The target was the T6SS transcription factor RovC-like DNA binding domain-containing protein from Alphaproteobacteria.

Target sequence: MGQKTSSFLDEPPISQSLTSYDREHMALYLRLLDSARDGAAWQEAVQVIFGLDPSHDPQRCRHVHDTHLARARWMTEQGYRELTRPPH

Starting antibody Fv, numbered sequentially along each chain: VH: EVQLVESGAEVKKPGSSVKVSCKASGDTFSNFAISWVRQAPGQGLEWMGGIIPVFDAANYAQKFQGRVTITADESTSTAYMELSSLRSEDTAVYYCARTLFEIGGGRLVFLPMDVWGQGTTVTVSS VL: QSALTQPASVSGSLGQSVTISCTGSSSDVRGNSYVSWYQQHPGKAPNLMIYDDERPSGVSNRFSGSKSGNTASLTISGLQAEDEADYYCSSVVGLLRYVFGGGTKLTVL

Predicted structure:
């Protein structure tokens, strides 16, 4: 079982390559993508996935949510290429 | 093509844990996910969870959250499912199954279970 | 969480056609989600027969899938004795998340 509350930064480090932070938080990225696909509210997602209370400092909570979701989407656009093997 | 071979039958006491292995042979382990599905005697199929080895990312059905742990070892092309705090109702055949996924262009899509292991019978008795 | 509803059993005569339905409930249905169908003979692992409306290589063209609204259907034409089995529908309800229907026992008369 992946834990919902691992150590996290307010925003993922930005890079053109996958970072160690990305590799440590890949399960979190997948949960965010799943939540967005389902149309869940960002408040529910940030509470369930990060363990944050969106009524306490909602600007920070929204920032954490949005930056990690953006990074997760970048992973499906580009970053995945560093993890998957070439097709046969 | 790809074959999935599971570990042998297990007999366990209530309260213990079981760890079933699923070894992939044939083609590339890193390009697909592994799901675990169980079937109690006379009952239907029940998805328990799965793992994407290349992402080291697992997902679980709510019913099993907290009791199941799914892992993978890419170097041996083997996935594992560990179920803890066993009860008699956990008596079942446990299948592993391959699910392909498509990724790229901003999307990640999962396909059905197209290759299945032979099943591992786990019996929980007092 | 999610549930897919199938009839408990269906029957048909040799050479005829039979249709098995799979309906999603409002609590777990995304409408036209991809539905897959698995065949399971006693003592054997399930076997993928249909993904949405496509057949995997090696599956007889007697098997076809379709959907309308929140209901997917598996149609088996030209029933043969070996079609007697349990049939399960399944859908993807999230990223690497699946649900199965309760299963339908097909009896060939």
């Amino acid at each position: 079982m992946g834990q919902k509350t691992s150590s996290f930064l307010d925003e993922p480090p930005i890079s053109q390559s996958l970072t160690s932070y990305d590799r440590e938080h890949m399960a979190l990225y997948l949960r965010l993508l799943d939540s967005a696909r389902d149309g869940a509210a960002w408040q529910e997602a940030v509470q369930v996935i990060f363990g944050l209370d969106p009524s306490h400092d909602p600007q920070r909570c929204r920032h954490v949510h949005d930056t990690h979701l953006a990074r997760a989407r970048w992973m499906t656009e580009q970053g995945y290429r560093e993890l998957t093997r070439p097709p046969h | 093509e790809v074959q999935l071979v599971e570990s042998g039958a297990e007999v366990k006491k209530p309260g213990s844990s079981v760890k079933v292995s699923c070894k992939a042979s044939g083609d590339t382990f890193s390009n697909f996910a592994i799901s675990w599905v169980r079937q109690a005697p006379g009952q239907g199929l029940e998805w328990m969870g799965g793992i994407i080895p290349v992402f080291d990312a697992a997902n679980y059905a709510q019913k099993f959250q907290g009791r199941v742990t799914i892992t993978a070892d890419e170097s041996t092309s083997t996935a594992y499912m560990e179920l803890s705090s066993l009860r008699s109702e956990d008596t079942a055949v446990y299948y592993c199954a391959r699910t392909l996924f498509e990724i790229g262009g901003g999307r990640l899509v999962f396909l059905p279970m197209d290759v299945w292991g032979q099943g591992t019978t786990v019996t929980v008795s007092s | 969480q999610s549930a897919l509803t199938q009839p408990a059993s269906v029957s048909g005569s040799l050479g005829q056609s039979v249709t098995i339905s799979c309906t999603g409930s409002s609590s777990d249905v995304r409408g036209n989600s991809y539905v897959s169908w698995y065949q399971q003979h006693p003592g054997k692992a399930p076997n993928l027969m249909i993904y949405d409306d496509e057949r995997p290589s090696g599956v007889s063209n007697r098997f076809s899938g379709s959907k309308s609204g929140n209901t997917a259907s598996l149609t088996i034409s030209g029933l043969q004795a070996e079609d007697e089995a349990d049939y399960y529908c399944s859908s993807v309800v999230g990223l690497l998340r699946y649900v199965f229907g309760g299963g339908t026992k097909l009896t060939v008369l």

All structures and binding changes here were computed by a model that judged each variant's interface, and none was measured.

## Variant 1

We begin with heavy Asn31→Gln, Gly106→Thr and Arg107→Ser. Gly106 had hydrogen-bonded through its backbone to target Thr76, which Arg107 brushed, while Asn31 grazed target Thr84 and Arg85.

This variant was predicted to bind far worse than the starting antibody, our working design. It could not be placed confidently on the target. Perhaps the loop needed glycine's flexibility, but any of the mutations could have been responsible.

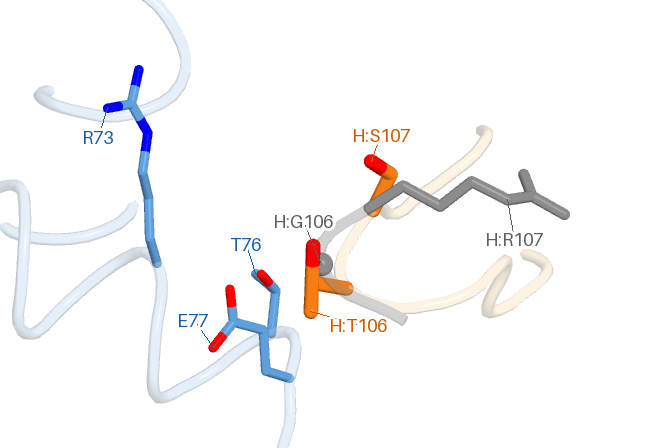
Heavy Gly106→Thr and Arg107→Ser overlaid on the earlier pose, with old side chains gray, new ones orange, and target Arg73, Thr76 and Glu77 blue. The close-ups each come from a single predicted structure, whose polar contacts are dashed; the text counts only contacts that most of the models share.

## Variant 2

Next came heavy Asn31→Ser, Phe55→Leu and Leu108→Tyr. Phe55, in CDR-H2, had nestled among target Met26, Leu30, Met75 and Leu83, while the other two made glancing contacts.

The modelled grip worsened, and no reliable pose emerged. Leucine may have been too small for that hydrophobic patch.

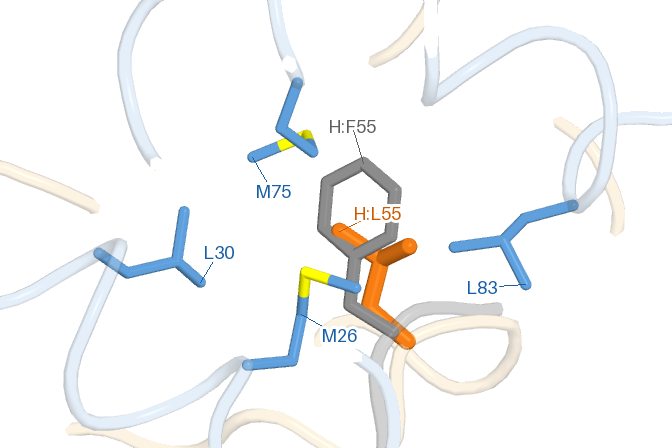
Heavy Phe55→Leu overlaid on the earlier pose, among target Met26, Leu30, Met75 and Leu83.

## Variant 3

Heavy Ser30→Thr was paired with light Leu95→Glu. The serine had rested against target Arg85, and the leucine against target Leu33 and Asp34, with a backbone hydrogen bond to the latter.

The pair left the predicted hold far looser, with no dependable structure. Glutamate beside target Asp34 would plausibly trade hydrophobic contact for repulsion.

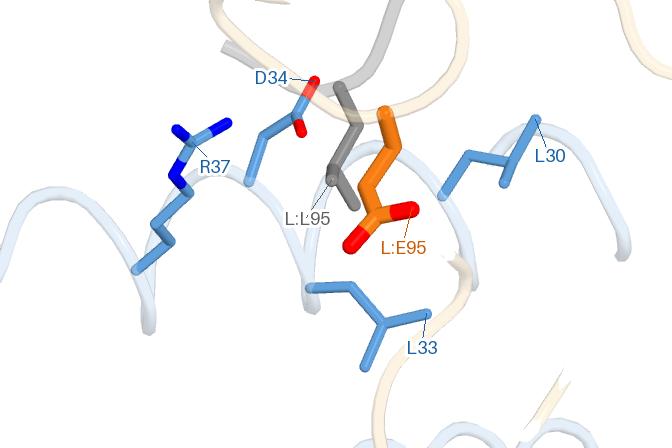
Light Leu95→Glu with target Leu30, Leu33, Asp34 and Arg37.

## Variant 4

Now consider heavy Val54→Leu and Phe55→Arg. Both original residues had leaned on target Leu83 in the hydrophobic patch.

In predicted binding, this variant fell far short of the working design. Its placement was uncertain, but burying arginine's charge among nonpolar side chains was probably costly.

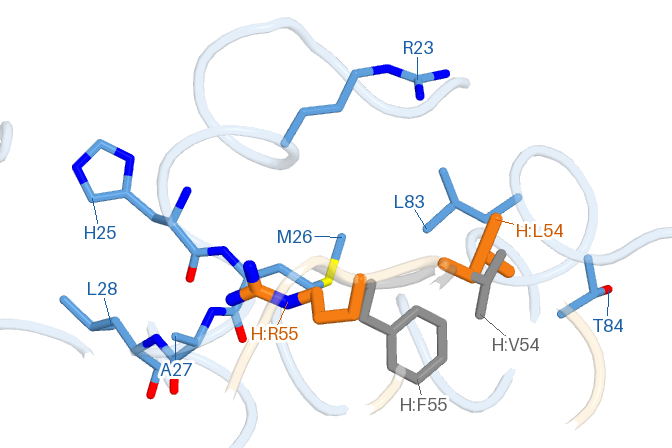
Heavy Val54→Leu and Phe55→Arg overlaid on the earlier pose, near target Met26, Ala27 and Leu83.

## Variant 5

Heavy Ala57→Trp and Gly106→Asn enlarged two small residues that had met target Ala27 and Thr76, respectively.

The antibody was expected to grip less well, and its pose was unresolved. Losing Gly106 was again a suspect, though never tested alone.

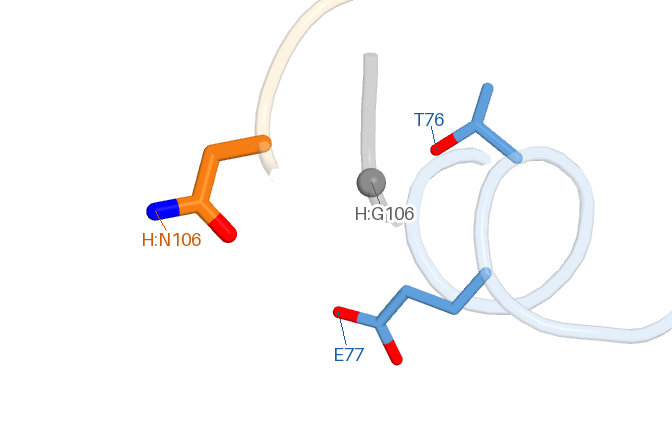
Heavy Gly106→Asn overlaid on the earlier pose, beside target Thr76 and Glu77.

## Variant 6

Heavy Gly105→Glu came with light Gly94→Gln. The heavy glycine had skimmed target Thr76 and Glu77, the light one target Asp34 and Arg37.

These mutations made the computed hold much weaker. Without a trustworthy pose, repulsion from target Glu77 was only a possible explanation.

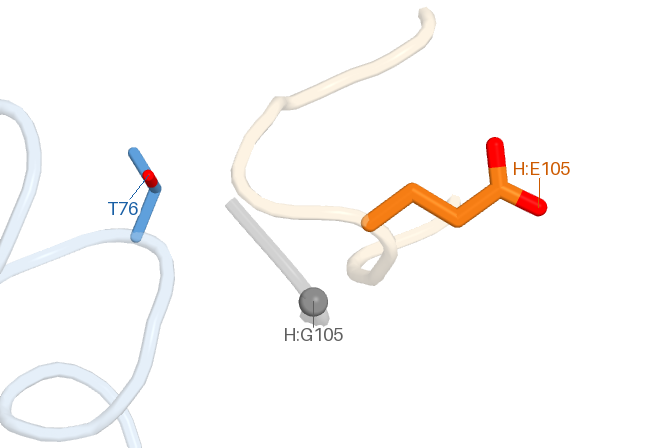
Heavy Gly105→Glu overlaid on the earlier pose, beside target Thr76.

## Variant 7

Light Gly94→Tyr and Arg97→Lys both lay in CDR-L3. Gly94 had grazed target Asp34 and Arg37, whereas Arg97 had no lasting contact.

This binder was predicted to trail the working design by a wide margin. No convincing pose was found; the bulky ring may have crowded the target helix.

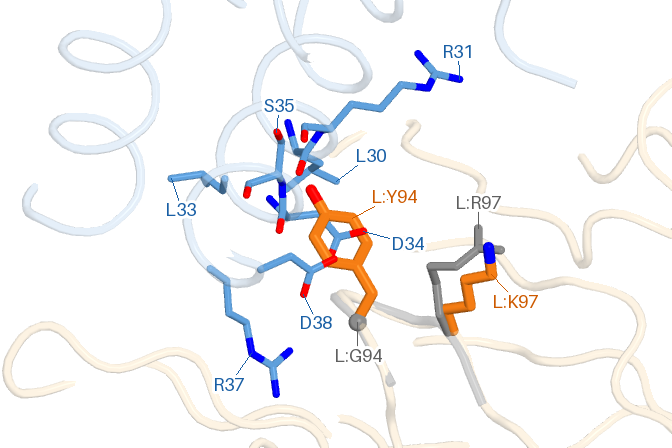
Light Gly94→Tyr and Arg97→Lys overlaid on the earlier pose, near target Asp34, Arg37 and Asp38.

## Variant 8

Heavy Ser30→Asp and Ala57→Trp joined light Gly94→Asp. In that order, the old residues had touched target Arg85, Ala27 and, faintly, Asp34 and Arg37.

The predicted grip was about the same, so the working design stayed. In a shifted pose, heavy Trp57 reached target Ala27 and Leu30, and the heavy Asp30 backbone bonded to target Tyr80. But light Asp94 faced the like-charged target Asp34, and heavy Gly106 and light Leu95 lost backbone bonds. Gains and losses may have cancelled.

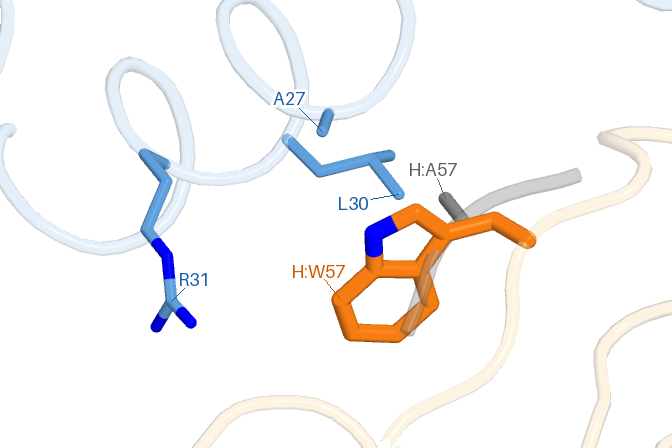
Heavy Ala57→Trp with target Ala27, Leu30 and Arg31.

## Variant 9

Heavy Asp27→Gln changed a residue with no steady partner, while heavy Phe55→Glu replaced the ring in the hydrophobic patch.

Together they loosened the modelled hold greatly, leaving no reliable pose. The patch apparently suited negative charge no better than positive.

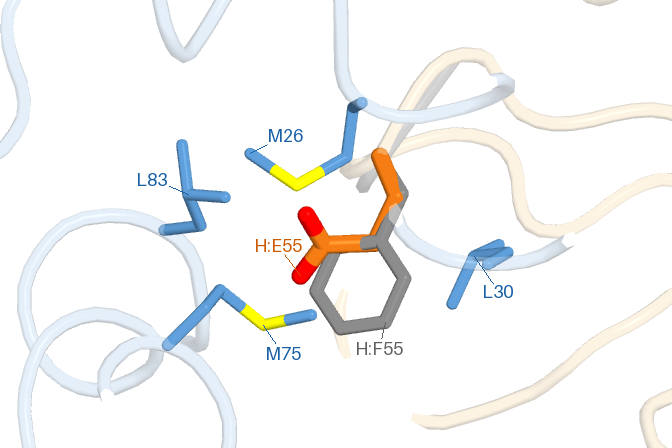
Heavy Phe55→Glu overlaid on the earlier pose, among target Met26, Leu30, Met75 and Leu83.

## Variant 10

Now take heavy Val54→Ile with light Gly94→Lys and Leu95→Ile. Val54 had contacted target Leu83, Gly94 had brushed target Asp34 and Arg37, and Leu95 had covered target Leu33 and Asp34.

This variant outperformed the working design in predicted binding and took its place. Light Lys94 lay against target Asp34 and formed a salt bridge with target Asp38. Light Ile95 kept the backbone bond and reached target Met1 and Leu30, while heavy Ile54 stayed on target Leu83. Complementary charge and rearranged hydrophobic contact may both have helped.

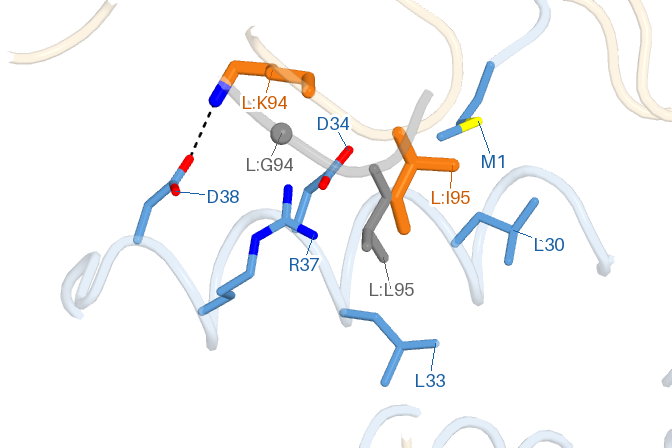
Light Gly94→Lys and Leu95→Ile with target Met1, Leu30, Asp34 and Asp38.

## Variant 11

Heavy Leu111→Tyr and light Gly31→Arg altered CDR-H3 and CDR-L1 residues without consistent target contacts.

With them, the antibody was predicted to grip better, and both were carried forward. Neither new residue engaged the target steadily, although heavy Gly105 gained a backbone-to-backbone bond with target Thr76. Loop shape may have mattered, but the contacts did not settle it.

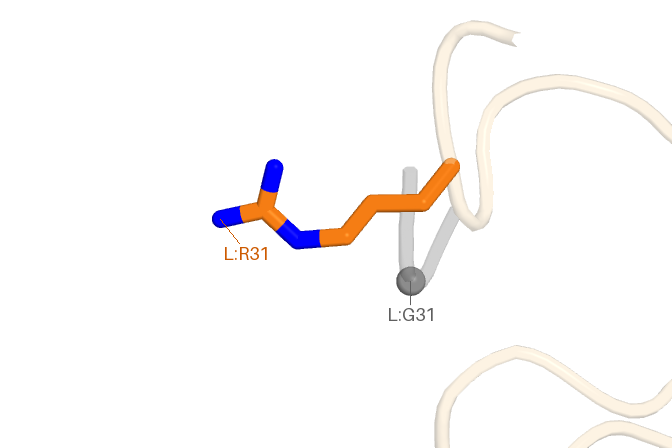
Light Gly31→Arg, with the old binder overlaid on the new pose and no target residue close enough to draw.

## Variant 12

Then came heavy Ile52→Leu, Phe55→Ala and Ile103→Tyr. Ile52 had grazed target Leu30, Phe55 had filled the hydrophobic patch, and Ile103 had lain against target Thr76 and Tyr80.

They left the computed hold looser. The pose moved, and although heavy Tyr103 hydrogen-bonded to target Thr84, heavy Ala55 retained only target Met26. The backbone-to-backbone bonds with target Thr76 also disappeared. Uncovering the patch probably outweighed the gains.

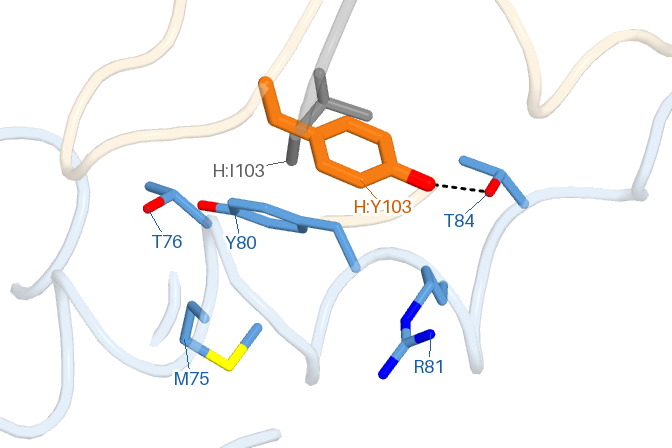
Heavy Ile103→Tyr with target Thr76, Tyr80, Arg81 and Thr84.

## Variant 13

Heavy Ile54→Trp and Arg107→Tyr accompanied light Arg97→Ile. Ile54 had sat on target Leu83, Arg107 had skimmed target Thr76, and Arg97 had no regular partner.

This binder was predicted to underperform the working design. Heavy Trp54 hydrogen-bonded to the target Leu83 backbone, and heavy Tyr107 to target Asp34. Yet heavy Gly105 and Gly106 lost their backbone pairing with target Thr76, suggesting that accommodating the rings disturbed CDR-H3.

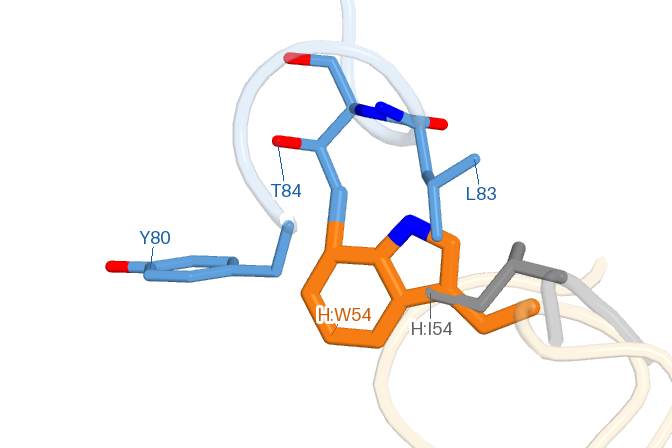
Heavy Ile54→Trp with target Tyr80, Leu83 and Thr84.

## Variant 14

Heavy Ile54→Val and light Ile95→Leu restored starting residues, alongside heavy Arg107→Gln. Ile54 had touched target Leu83, Ile95 target Leu30 and Asp34, and Arg107, marginally, target Thr76.

The modelled grip was far worse. As the pose shifted, light Leu95 kept only its backbone bond, and the heavy glycines' pairing with the target Thr76 backbone broke. The isoleucines may have fitted better, although the loss of heavy Arg107 clouded the comparison.

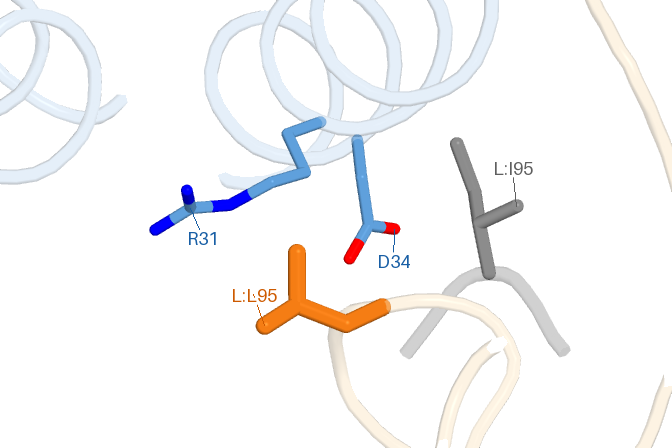
Light Ile95→Leu near target Arg31 and Asp34, with the old binder overlaid on the new pose.

## Variant 15

Heavy Leu100→Thr and Val109→Asp made two CDR-H3 positions polar. Neither had touched the target consistently.

The mutations tightened the predicted hold and entered the working design. Heavy Asp109 just reached target Arg37, while Thr100 made no steady contact. Heavy Phe55 gained target Tyr80, and heavy Asn59 gained target Met1. Backbone pairing with target Thr76 gave way to another hydrogen bond from heavy Gly106 to that residue. Charge attraction or a subtle loop adjustment could have contributed.

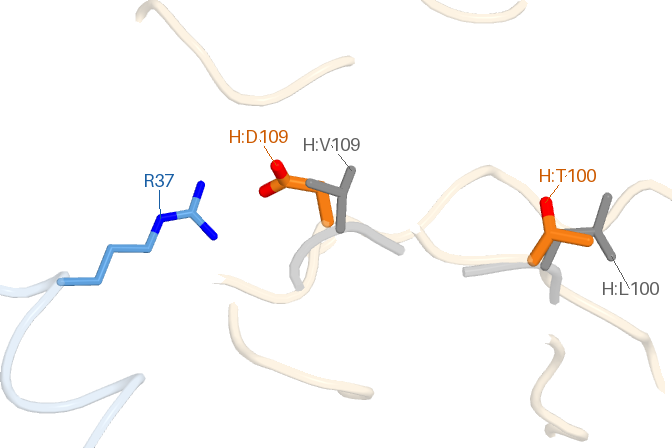
Heavy Leu100→Thr and Val109→Asp with target Arg37.

## Variant 16

Heavy Asp109→Glu lengthened the acid near target Arg37, and light Ile95→Phe replaced the residue touching target Met1, Leu30 and Asp34.

This variant fell behind the working design in computed binding. Heavy Glu109 formed a salt bridge with target Arg37, as did light Arg30 with target Asp34, and light Phe95 spread along that helix. However, contacts with target Met1 were lost, and heavy Phe55 left target Tyr80. Exposed salt bridges may not have repaid that lost packing.

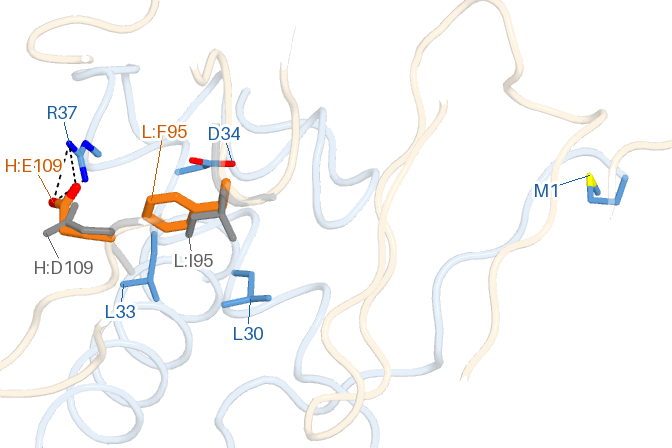
Light Ile95→Phe and heavy Asp109→Glu with target Met1, Leu30, Asp34 and Arg37.

## Variant 17

Heavy Asp27→His and Asn59→Lys came with light Lys94→Asn. Asp27 had brushed target Pro87 and His88, Asn59 had met target Met1, and Lys94 had paired with target Asp38.

The antibody was expected to grip about equally well, and the working design remained. Light Asn94 still touched target Asp34, and heavy Lys59 formed a salt bridge with it, perhaps compensating for the lost bridge.

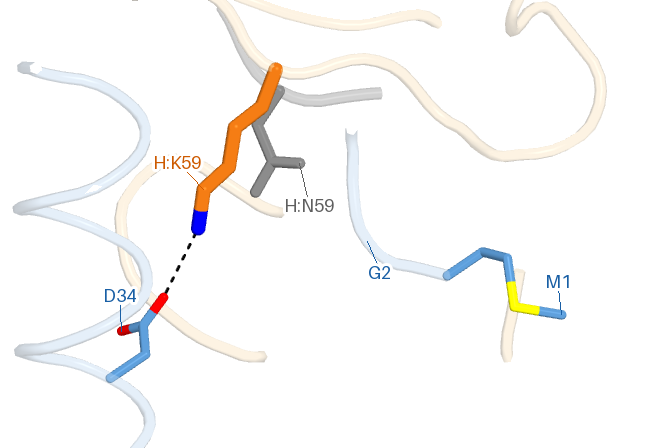
Heavy Asn59→Lys with target Met1, Gly2 and Asp34.

## Variant 18

Heavy Asp56→Gly was combined with light Ile95→Leu. Asp56 had no stable contact, while Ile95 had touched target Met1, Leu30 and Asp34.

The pair left the predicted hold weaker. Light Leu95 and heavy Asn59 lost target Met1, and light Lys94 no longer rested on target Asp34, though light Arg30 gained a salt bridge there. Isoleucine's shape again seemed preferable, but the glycine could also have loosened CDR-H2.

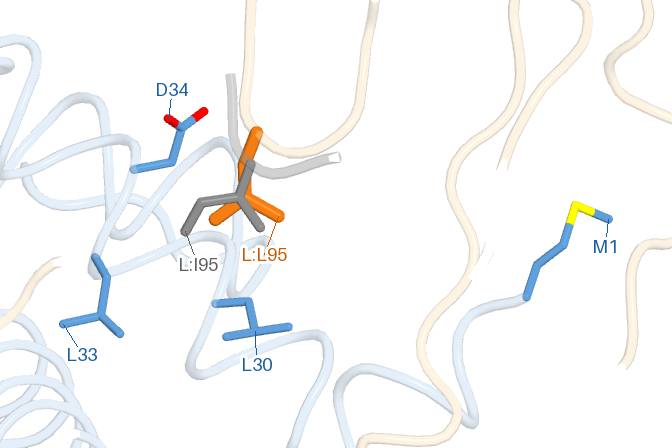
Light Ile95→Leu with target Met1, Leu30, Leu33 and Asp34.

## What the predictions favored

The best design was variant 15, predicted to bind far better than the start, with a confidently modelled interface. It carried heavy Val54→Ile, Leu100→Thr, Val109→Asp and Leu111→Tyr, plus light Gly31→Arg, Gly94→Lys and Leu95→Ile.

Final sequence: VH: EVQLVESGAEVKKPGSSVKVSCKASGDTFSNFAISWVRQAPGQGLEWMGGIIPIFDAANYAQKFQGRVTITADESTSTAYMELSSLRSEDTAVYYCARTTFEIGGGRLDFYPMDVWGQGTTVTVSS VL: QSALTQPASVSGSLGQSVTISCTGSSSDVRRNSYVSWYQQHPGKAPNLMIYDDERPSGVSNRFSGSKSGNTASLTISGLQAEDEADYYCSSVVKILRYVFGGGTKLTVL

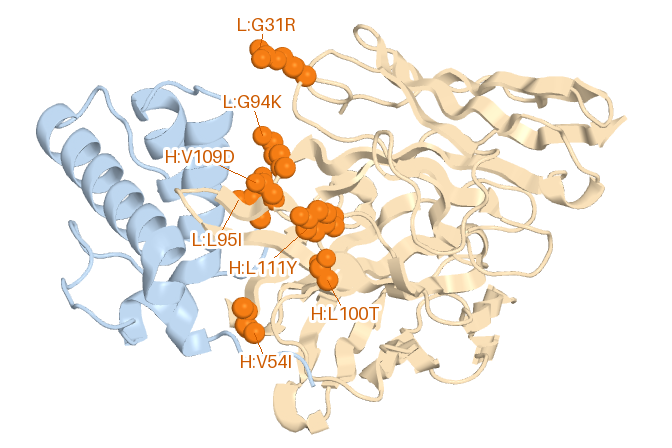
The final complex, with the target pale blue, the binder pale orange and the mutated side chains as orange spheres.

So what did this target want? Mutations always came in groups, so these lessons were inferences. The predictions favored phenylalanine at heavy 55, against target Met26, Leu30, Met75, Tyr80 and Leu83, supported by isoleucines at heavy 54, heavy 103 and light 95. They favored glycines at heavy 105 and 106 beside target Thr76. They also favored complementary charge: lysine near target Asp34 and Asp38, from light 94 or possibly heavy 59, and perhaps aspartate at heavy 109 near target Arg37.

They disfavored variants with charged or smaller residues at heavy 55, acidic or aromatic ones at light 95, or replacements for heavy Gly105, Gly106 or Arg107. Extra hydrogen bonds and salt bridges generally failed to improve predicted binding when existing hydrophobic contacts were lost.